Mutating an antibody Fv against a Flavobacterium Hpt domain protein

The target is an Hpt domain-containing protein from an unclassified Flavobacterium.

Target sequence: MEQPNLTYIDQICGDDSECKQKMITIIKKELPLEILAYNKSMEAHNYKNAAEHVHKLKHKIIIFGLEKEYHITHEYENELLNGIIKSANEFENILQLIQHFVKGL

Starting Fv, with heavy (H:) and light (L:) chains each numbered sequentially: VH: EVQLQESGPGLVKPSETLSLTCTVSGFKLSYWLTSWVRQPPGKGLEWLGVMISYGITFYNSVFKSRLTISKDNSKNQVSLKLSSVTAADTAVYYCARTMSIDVDEDYWGQGTLVTVSS VL: DIVLTQSPDSLAVSLGERATINCRASESFFSFFAADYHWFQQKPGQPPKLLIYRDNYKASGIPDRFSGSGSRTDFTLTISSLQAEDVAVYYCHQEFLILPTFGGGTKVEIK

In silico complex, binder last:
């Protein structure tokens, strides 16, 4: 798996450290809530709702520079819309990676 | 039911501060995107800024030095202040909640015209 | 910032004919991967109304004659059979956490 990084956040914000801190603050607050909502949707077998949460998580995955993992997540979103969970374990490993990275920020 | 309504003076003198209020109902300001968008007469839509989760704000870089968005949860209001206005700031001003949990819906106020004139 | 360029600026189409509006986002990491793209309709004297979200999904209550297509940075709004009530300005819009922008608009008129 690729290593998460802040290169893209730095490109968005440039020299504006307030912008960078605002983005990190929002992500740290939203990420655990979105993951919880995904897990609840999966427990309820509500795969269309799970796909909505995967869509939002996909944007956080790419913002941390994880391009290969973005494509894996995109495929998983489409699987869920068709009631398929084949890539669920691979996606959940990606979530663990970004949770660990965000915790250290 | 989600509703947004803009209010404020329709006429502002050059160099003064334009001040508008968006009164909202049917959603919590703390959890949802509330945007300000304007439209100069005969021209396109210009995004001004957004209040997002936890009261954090982001502004269009063109307006950032003159623009403040704030909220008052006790009044269910989001406010816009644009300082040092000129005739170029004459526009219809909208507040909006787009990109909700139900991504297939958007909510806009009716808009309020602000004219900057001597 | 992601710059959205619409073409044409204006379009005259006969009733019942097809209208096609294009939007191109400036190329960047965020325009390719992180932004969602939407279409709004604005009739005279009214606020904008969401037509199409996330490239090609119709918003609630939008007639089947409206469709979106495209990928990455190139998007198309199609009205398959123009009706009189479709006279409006159409805006493409990109949404991302901190940098939403609008295209310049395309005015659609009856020929």
């Amino acid at each position: 798996m690729e290593q998460p990084n802040l290169t893209y956040i730095d490109q968005i914000c440039g020299d504006d450290s307030e912008c960078k801190q605002k983005m990190i603050t929002i992500i740290k607050k939203e990420l655990p809530l979105e993951i919880l909502a995904y897990n609840k949707s999966m427990e309820a077998h509500n795969y269309k709702n799970a796909a909505e949460h995967v869509h939002k998580l996909k944007h956080k995955i790419i913002i941390f520079g994880l391009e290969k993992e973005y494509h894996i997540t995109h495929e998983y979103e489409n699987e869920l819309l068709n009631g398929i969970i084949k890539s669920a374990n691979e996606f959940e490993n990606i979530l663990q990676l970004i949770q660990h990275f965000v915790k250290g920020l | 039911e989600v509703q947004l309504q803009e209010s404020g003076p329709g006429l502002v003198k050059p160099s003064e501060t334009l001040s508008l209020t968006c009164t909202v109902s049917g959603f919590k300001l703390s959890y949802w995107l509330t945007s300000w968008v304007r439209q100069p007469p005969g021209k396109g839509l210009e995004w001004l800024g957004v209040m997002i989760s936890y009261g954090i704000t982001f502004y269009n870089s063109v307006f950032k030095s003159r623009l403040t968005i704030s909220k008052d949860n006790s009044k269910n209001q989001v406010s816009l202040k644009l300082s040092s206005v000129t005739a170029a700031d004459t526009a219809v001003y909208y507040c909006a909640r787009t990109m909700s949990i139900d991504v297939d819906e958007d909510y806009w106020g009716q808009g309020t015209l602000v004219t900057v004139s001597s | 910032d992601i710059v959205l360029t619409q073409s044409p600026d204006s379009l005259a189409v006969s009733l019942g004919e097809r209208a096609t509006i294009n939007c191109r986002a400036s190329e960047s990491f965020f325009s390719f991967f992180a932004a969602d793209y939407h279409w709004f309709q604005q009739k005279p004297g009214q606020p904008p109304k969401l037509l199409i979200y996330r490239d090609n999904y119709k918003a609630s209550g939008i007639p089947d004659r409206f469709s979106g297509s495209g990928s990455r940075t190139d998007f198309t709004l199609t009205i398959s059979s123009l009706q009189a009530e479709d006279v409006a300005v159409y805006y493409c819009h990109q949404e991302f956490l901190i940098l939403p922008t609008f295209g310049g608009g395309t005015k659609v008129e009856i020929k």

All structures and binding outcomes here are computed predictions, not measurements.

1. What do L:F32S and L:I98F do to the starting design? L:Phe32 has no steady target contact, while L:Ile98 in CDR-L3 rests on the target's Ile12 and Met23 (target residues carry no prefix). Result: the pair ranks better and becomes the baseline. L:Phe98 packs against Ile26 instead, L:Phe33 picks up His71, and L:Ser32 stays uninvolved. The larger ring may suit this hydrophobic surface, though either mutation could be responsible.

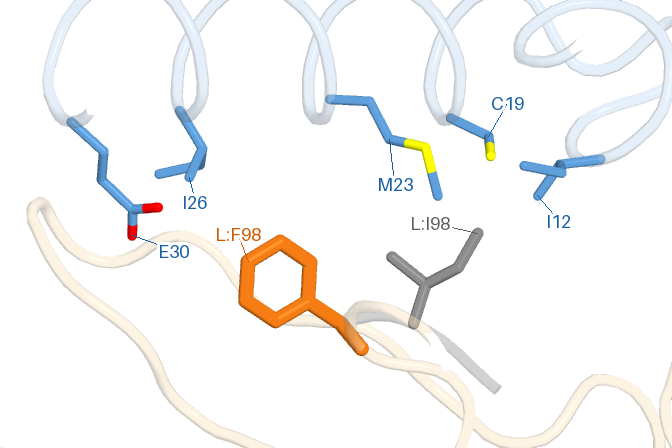
L:I98F near Ile12, Met23 and Ile26, with the old side chain gray, the new one orange and target residues blue. The close-ups each come from a single predicted structure, whose polar contacts are dashed; the discussion ignores those that don't recur across predictions.

2. How do L:F29N and L:R54K fare? L:Phe29 in CDR-L1 lies against Tyr8, Ile62 and Glu67. L:Arg54 in CDR-L2 forms a salt bridge with Glu52 and both hydrogen-bonds to and packs on His55. Result: a large predicted loss, with no reliable binding pose. Lysine keeps the charge but lacks arginine's flat, hydrogen-bonding guanidinium group, and asparagine gives up a ring, so either could be costly.

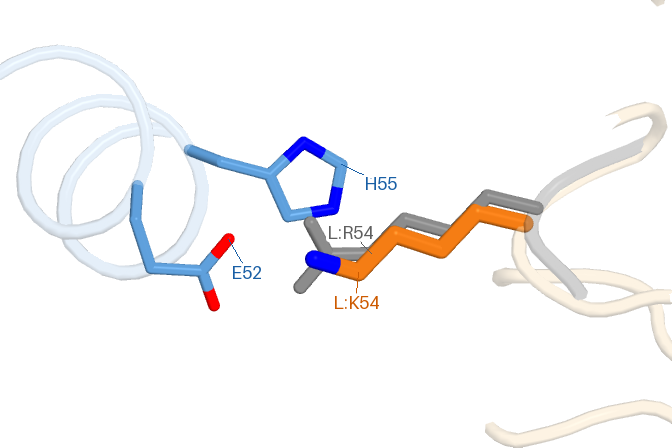
L:R54K overlaid on the baseline pose, beside Glu52 and His55.

3. What about L:F33S with L:F98K? L:Phe33 contacts Tyr70 and His71, with a backbone hydrogen bond to Tyr70, and L:Phe98 covers Ile26. Result: the variant ranks far worse and cannot be placed confidently on the target. Trading both rings for polar side chains probably removes too much nonpolar packing.

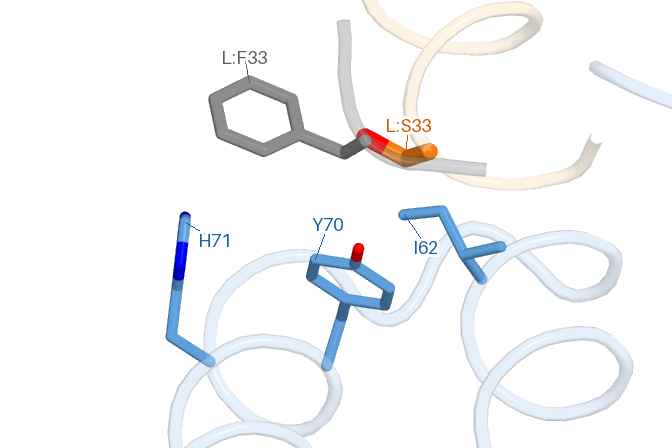
L:F33S near Ile62, Tyr70 and His71.

4. Do H:Y54N and H:I101V change the picture? H:Tyr54 in CDR-H2 leans on Lys29, and H:Ile101 in CDR-H3 just grazes Lys56. Result: this design ranks worse. H:Asn54 hardly reaches Lys29, and H:Val101 has no lasting contact. Both shorter side chains seem to surrender contact without adding anything.

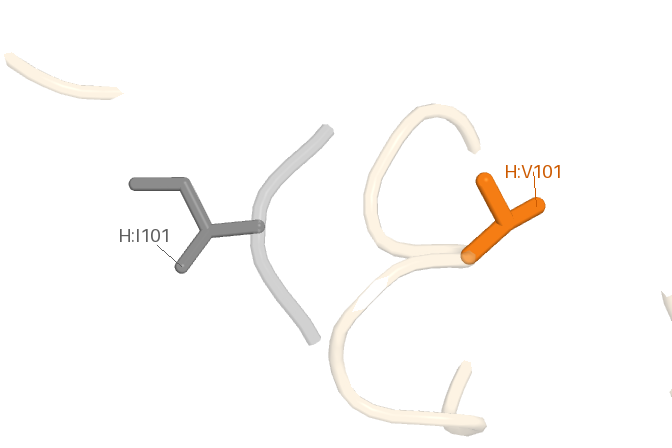
H:I101V, with the old binder overlaid on the new pose and no target residue close enough to draw.

5. What happens with H:Y54D and L:A34Y? H:Tyr54 again starts against Lys29, while L:Ala34 in CDR-L1 makes a backbone hydrogen bond to His59. Result: a large predicted gain, and both mutations join the baseline. H:Asp54 forms a salt bridge with Lys29. L:Tyr34 keeps the backbone bond and adds packing on Ile62 and Tyr70. Nearby, L:Phe96 gains contact with His59, Ile62 and Ile63, while L:Phe29 leaves Ile62 and Glu67 and L:Phe33 loses its bond to Tyr70. Charge pairing and a better-filled surface are both plausible causes, and this trial cannot separate them.

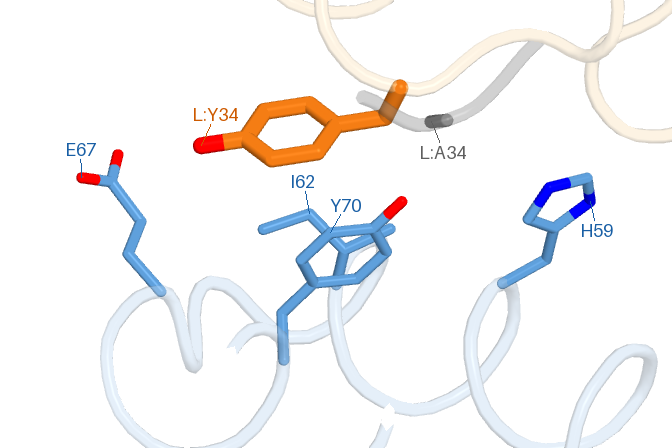
L:A34Y among His59, Ile62, Glu67 and Tyr70.

6. What follows from H:D54N and L:D36N? H:Asp54 pairs with Lys29, and L:Asp36 in CDR-L1 sits against His55 and hydrogen-bonds to it. Result: the design ranks far worse, with no dependable pose. Asparagine has nearly the shape of aspartate, which suggests that the negative charge matters at one or both sites.

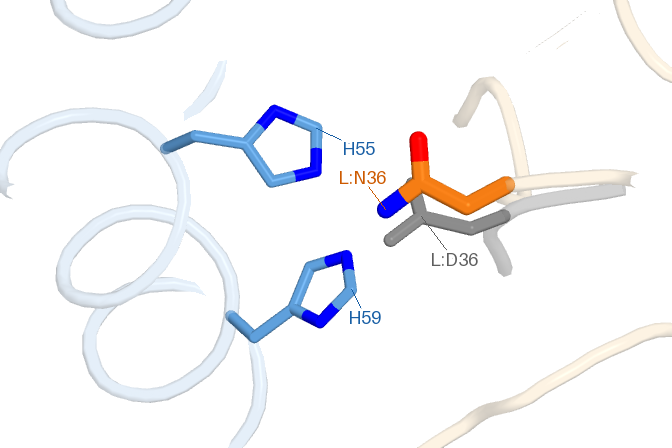
L:D36N overlaid on the baseline pose, beside His55 and His59.

7. How does CDR-L1 respond to L:F29P and L:F30Y? L:Phe29 now has no steady contact, whereas L:Phe30 nestles against Tyr8, Ile12 and Ile63. Result: a predicted loss. L:Pro29 brushes Tyr8, and L:Tyr30 touches Tyr8 and Gln11 but neither isoleucine. His59 also loses its bond to L:Tyr34 and its packing with L:Phe96. The hydroxyl may fit poorly among the isoleucines, or proline may distort the loop.

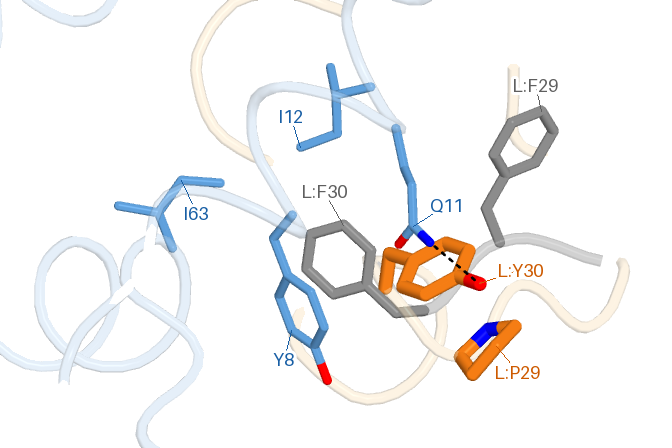
L:F30Y and L:F29P near Tyr8, Gln11, Ile12 and Ile63.

8. And L:F30Y alongside H:V103S? L:Phe30 starts on Tyr8, Ile12 and Ile63, and H:Val103 in CDR-H3 only skims Glu52. Result: this pair also ranks worse. H:Ser103 still skims Glu52, while L:Tyr30 retains only Tyr8. Losing the isoleucines again, this time without proline, points toward the tyrosine.

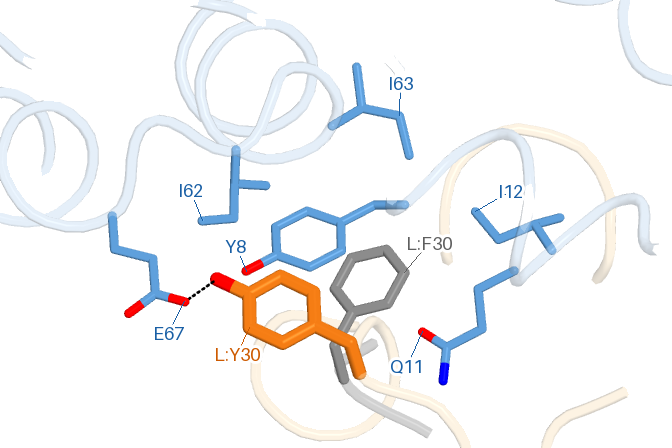
L:F30Y near Tyr8, Ile12, Ile62 and Ile63.

9. What do H:I56V and H:F58Y bring to CDR-H2? H:Ile56 packs against Lys22 and Ile26, and H:Phe58 against Lys22 and Met23. Result: a large predicted loss, and no convincing pose emerges. If this patch needs a close nonpolar fit, removing a methyl group or adding a hydroxyl could be enough to upset it.

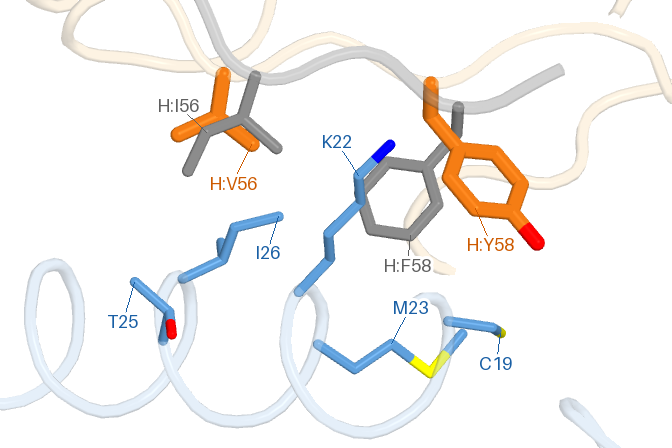
H:F58Y and H:I56V near Lys22, Met23, Thr25 and Ile26.

10. Where do H:S30T and L:F30L lead? H:Ser30 in CDR-H1 makes no steady contact, and L:Phe30 occupies the Tyr8, Ile12 and Ile63 patch. Result: the variant ranks far worse. H:Thr30 remains uninvolved. L:Leu30 keeps Tyr8 and makes a backbone hydrogen bond to Gln11, and H:Lys64 gains a salt bridge with Glu18. These polar additions apparently do not replace the packing on the isoleucines.

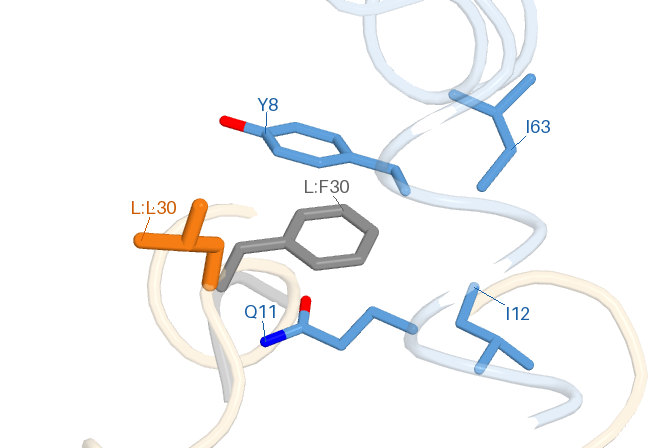
L:F30L near Tyr8, Gln11, Ile12 and Ile63.

11. How does L:F30L do with L:Y57K? L:Phe30 has the same partners as before, and L:Tyr57 in CDR-L2 lightly touches Leu81. Result: a predicted loss. L:Lys57 finds no steady partner, and L:Leu30 contacts Tyr8 and Ile62 but again misses Ile12 and Ile63. Leucine probably cannot span the patch as the ring does. The contacts do not explain why this loss is smaller than in trial 10.

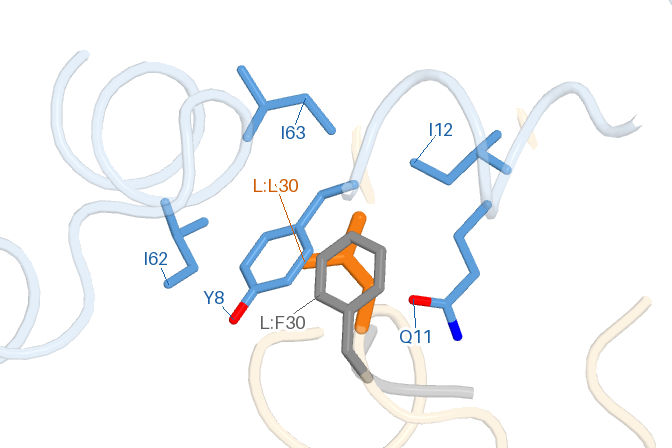
L:F30L near Tyr8, Ile12, Ile62 and Ile63.

12. What is the effect of H:F58L and L:N56S? H:Phe58 lies on Lys22 and Met23, while L:Asn56 in CDR-L2 has no steady contact. Result: the pair ranks far worse and yields no trustworthy pose. Loss of the broad ring is the likelier cause, although L:Asn56 could help shape its loop.

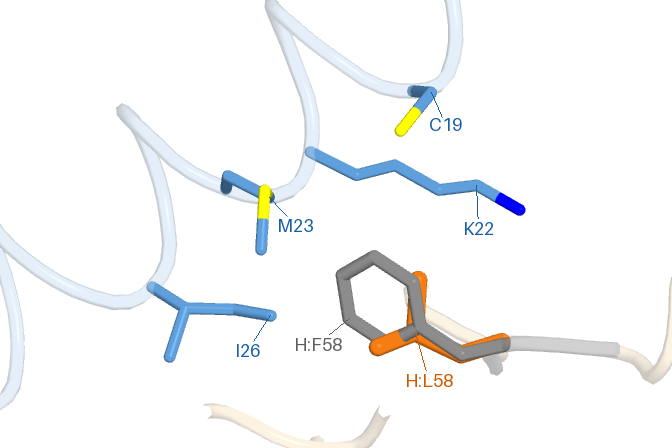
H:F58L near Cys19, Lys22, Met23 and Ile26.

13. What comes of L:D36Q and L:L99W? L:Asp36 hydrogen-bonds to His55, and L:Leu99 in CDR-L3 sits at the fringe of Ile12 and Met23. Result: a large predicted loss, with the pose left uncertain. Glutamine, like asparagine earlier, removes the charge beside His55, and bulky tryptophan may crowd the interface.

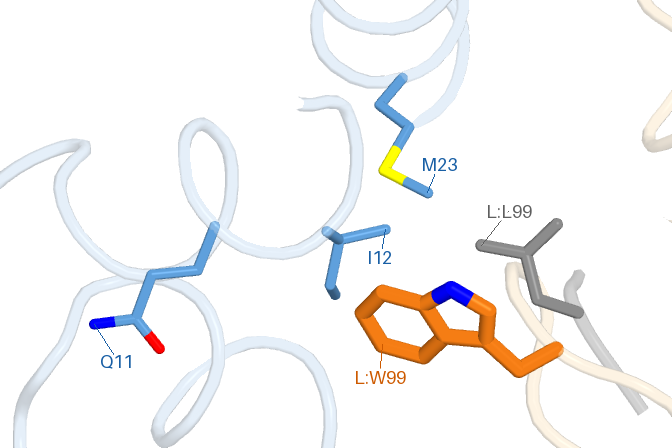
L:L99W overlaid on the baseline pose, near Gln11, Ile12 and Met23.

14. How do L:F30M and L:F98R compare with the baseline? L:Phe30 packs on Tyr8, Ile12 and Ile63, and L:Phe98 on Ile26. Result: they rank far worse. L:Met30 holds only Ile12, and L:Arg98 exchanges Ile26 for a salt bridge with Glu30. The new charge pair seems unable to offset the lost aromatic packing.

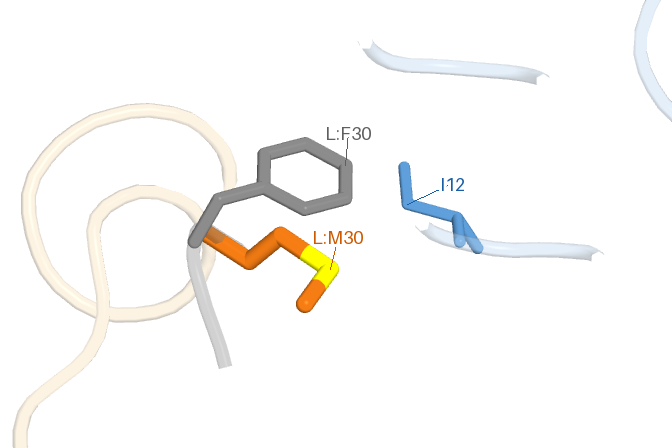
L:F30M beside Ile12, with the old binder overlaid on the new pose.

15. What if H:D54E is paired with L:F96I? H:Asp54 bridges to Lys29, and L:Phe96 in CDR-L3 sits among Ile12, His59, Ile62 and Ile63. Result: a large predicted loss, without a credible pose. Glutamate preserves the charge, so suspicion falls more on isoleucine underfilling the ring's site, though the longer acid might also fit badly.

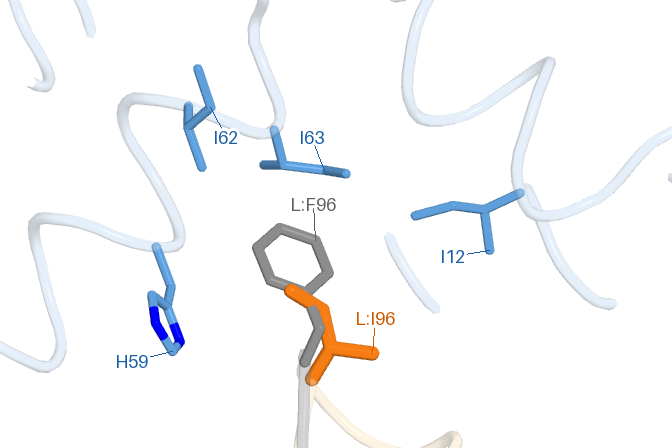
L:F96I overlaid on the baseline pose, among Ile12, His59, Ile62 and Ile63.

16. How do H:F58H and L:R54L play out? H:Phe58 rests on Lys22 and Met23, and L:Arg54 engages Glu52 and His55. Result: the design ranks far worse. The binder shifts, and H:His58 scarcely meets Lys22. L:Leu54 packs on Glu52, His55 and Lys56, but without the salt bridge or hydrogen bond. Contacts appear elsewhere, including an H:Ser30 backbone bond to Lys29, while H:Ile56 loses Ile26, L:Phe30 loses Tyr8 and H:Lys64 loses its salt bridge with Asp16. Weakened anchors on both chains probably let the pose slip.

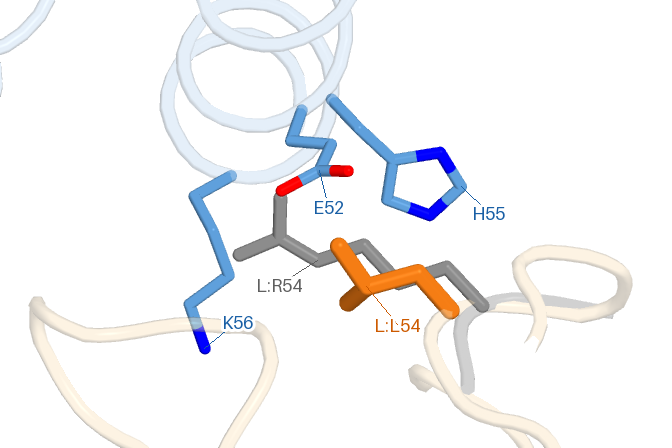
L:R54L near Glu52, His55 and Lys56, with the old binder overlaid on the new pose.

17. What do H:T57F and H:V103I do? H:Thr57 in CDR-H2 makes a backbone hydrogen bond to Lys22, and H:Val103 is marginally in touch with Glu52. Result: a large predicted loss, with no well-defined pose. Phenylalanine could in principle keep a backbone bond, so the contacts offer no clear explanation, though added bulk may disturb either loop.

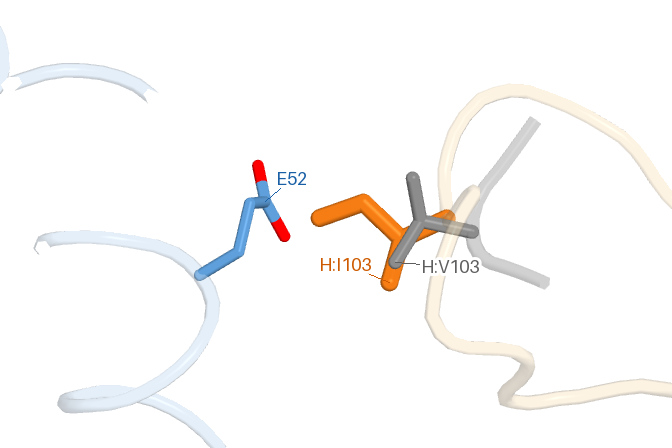
H:V103I beside Glu52.

The best design is the one from trial 5, carrying H:Y54D, L:F32S, L:A34Y and L:I98F. It ranks far better than the start, and its interface is predicted with confidence.

Final sequence: VH: EVQLQESGPGLVKPSETLSLTCTVSGFKLSYWLTSWVRQPPGKGLEWLGVMISDGITFYNSVFKSRLTISKDNSKNQVSLKLSSVTAADTAVYYCARTMSIDVDEDYWGQGTLVTVSS VL: DIVLTQSPDSLAVSLGERATINCRASESFFSSFYADYHWFQQKPGQPPKLLIYRDNYKASGIPDRFSGSGSRTDFTLTISSLQAEDVAVYYCHQEFLFLPTFGGGTKVEIK

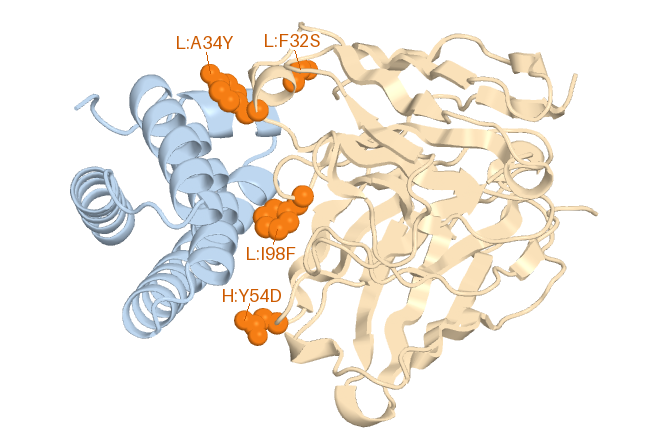
The final complex, with the target pale blue, the binder pale orange and side chains that differ from the start as orange spheres.

So what does this target want from a binder? Since mutations came in pairs, each preference is an inference, but the predictions favor broad hydrophobic coverage supported by well-placed charges. L:Phe30, L:Tyr34 and L:Phe96 put aromatic rings on the surface formed by Tyr8, Ile12, His59, Ile62, Ile63 and Tyr70, helped by L:Leu97. H:Ile52, H:Ile56, H:Phe58 and L:Phe98 give nonpolar cover to Lys22, Met23 and Ile26, and H:Thr57 adds a backbone bond to Lys22. The favored polar partners are H:Asp54 for Lys29, L:Asp36 for His55, L:Arg54 for Glu52 and His55, and framework H:Lys64 for Asp16.

The predictions argue against replacing phenylalanine at L:30 or H:58, even with tyrosine or leucine, against shrinking L:Phe96, and against a positive charge at L:98. They also disfavor neutralizing the aspartates at H:54 and L:36, replacing L:Arg54, or giving up hydrophobic packing to gain a new salt bridge.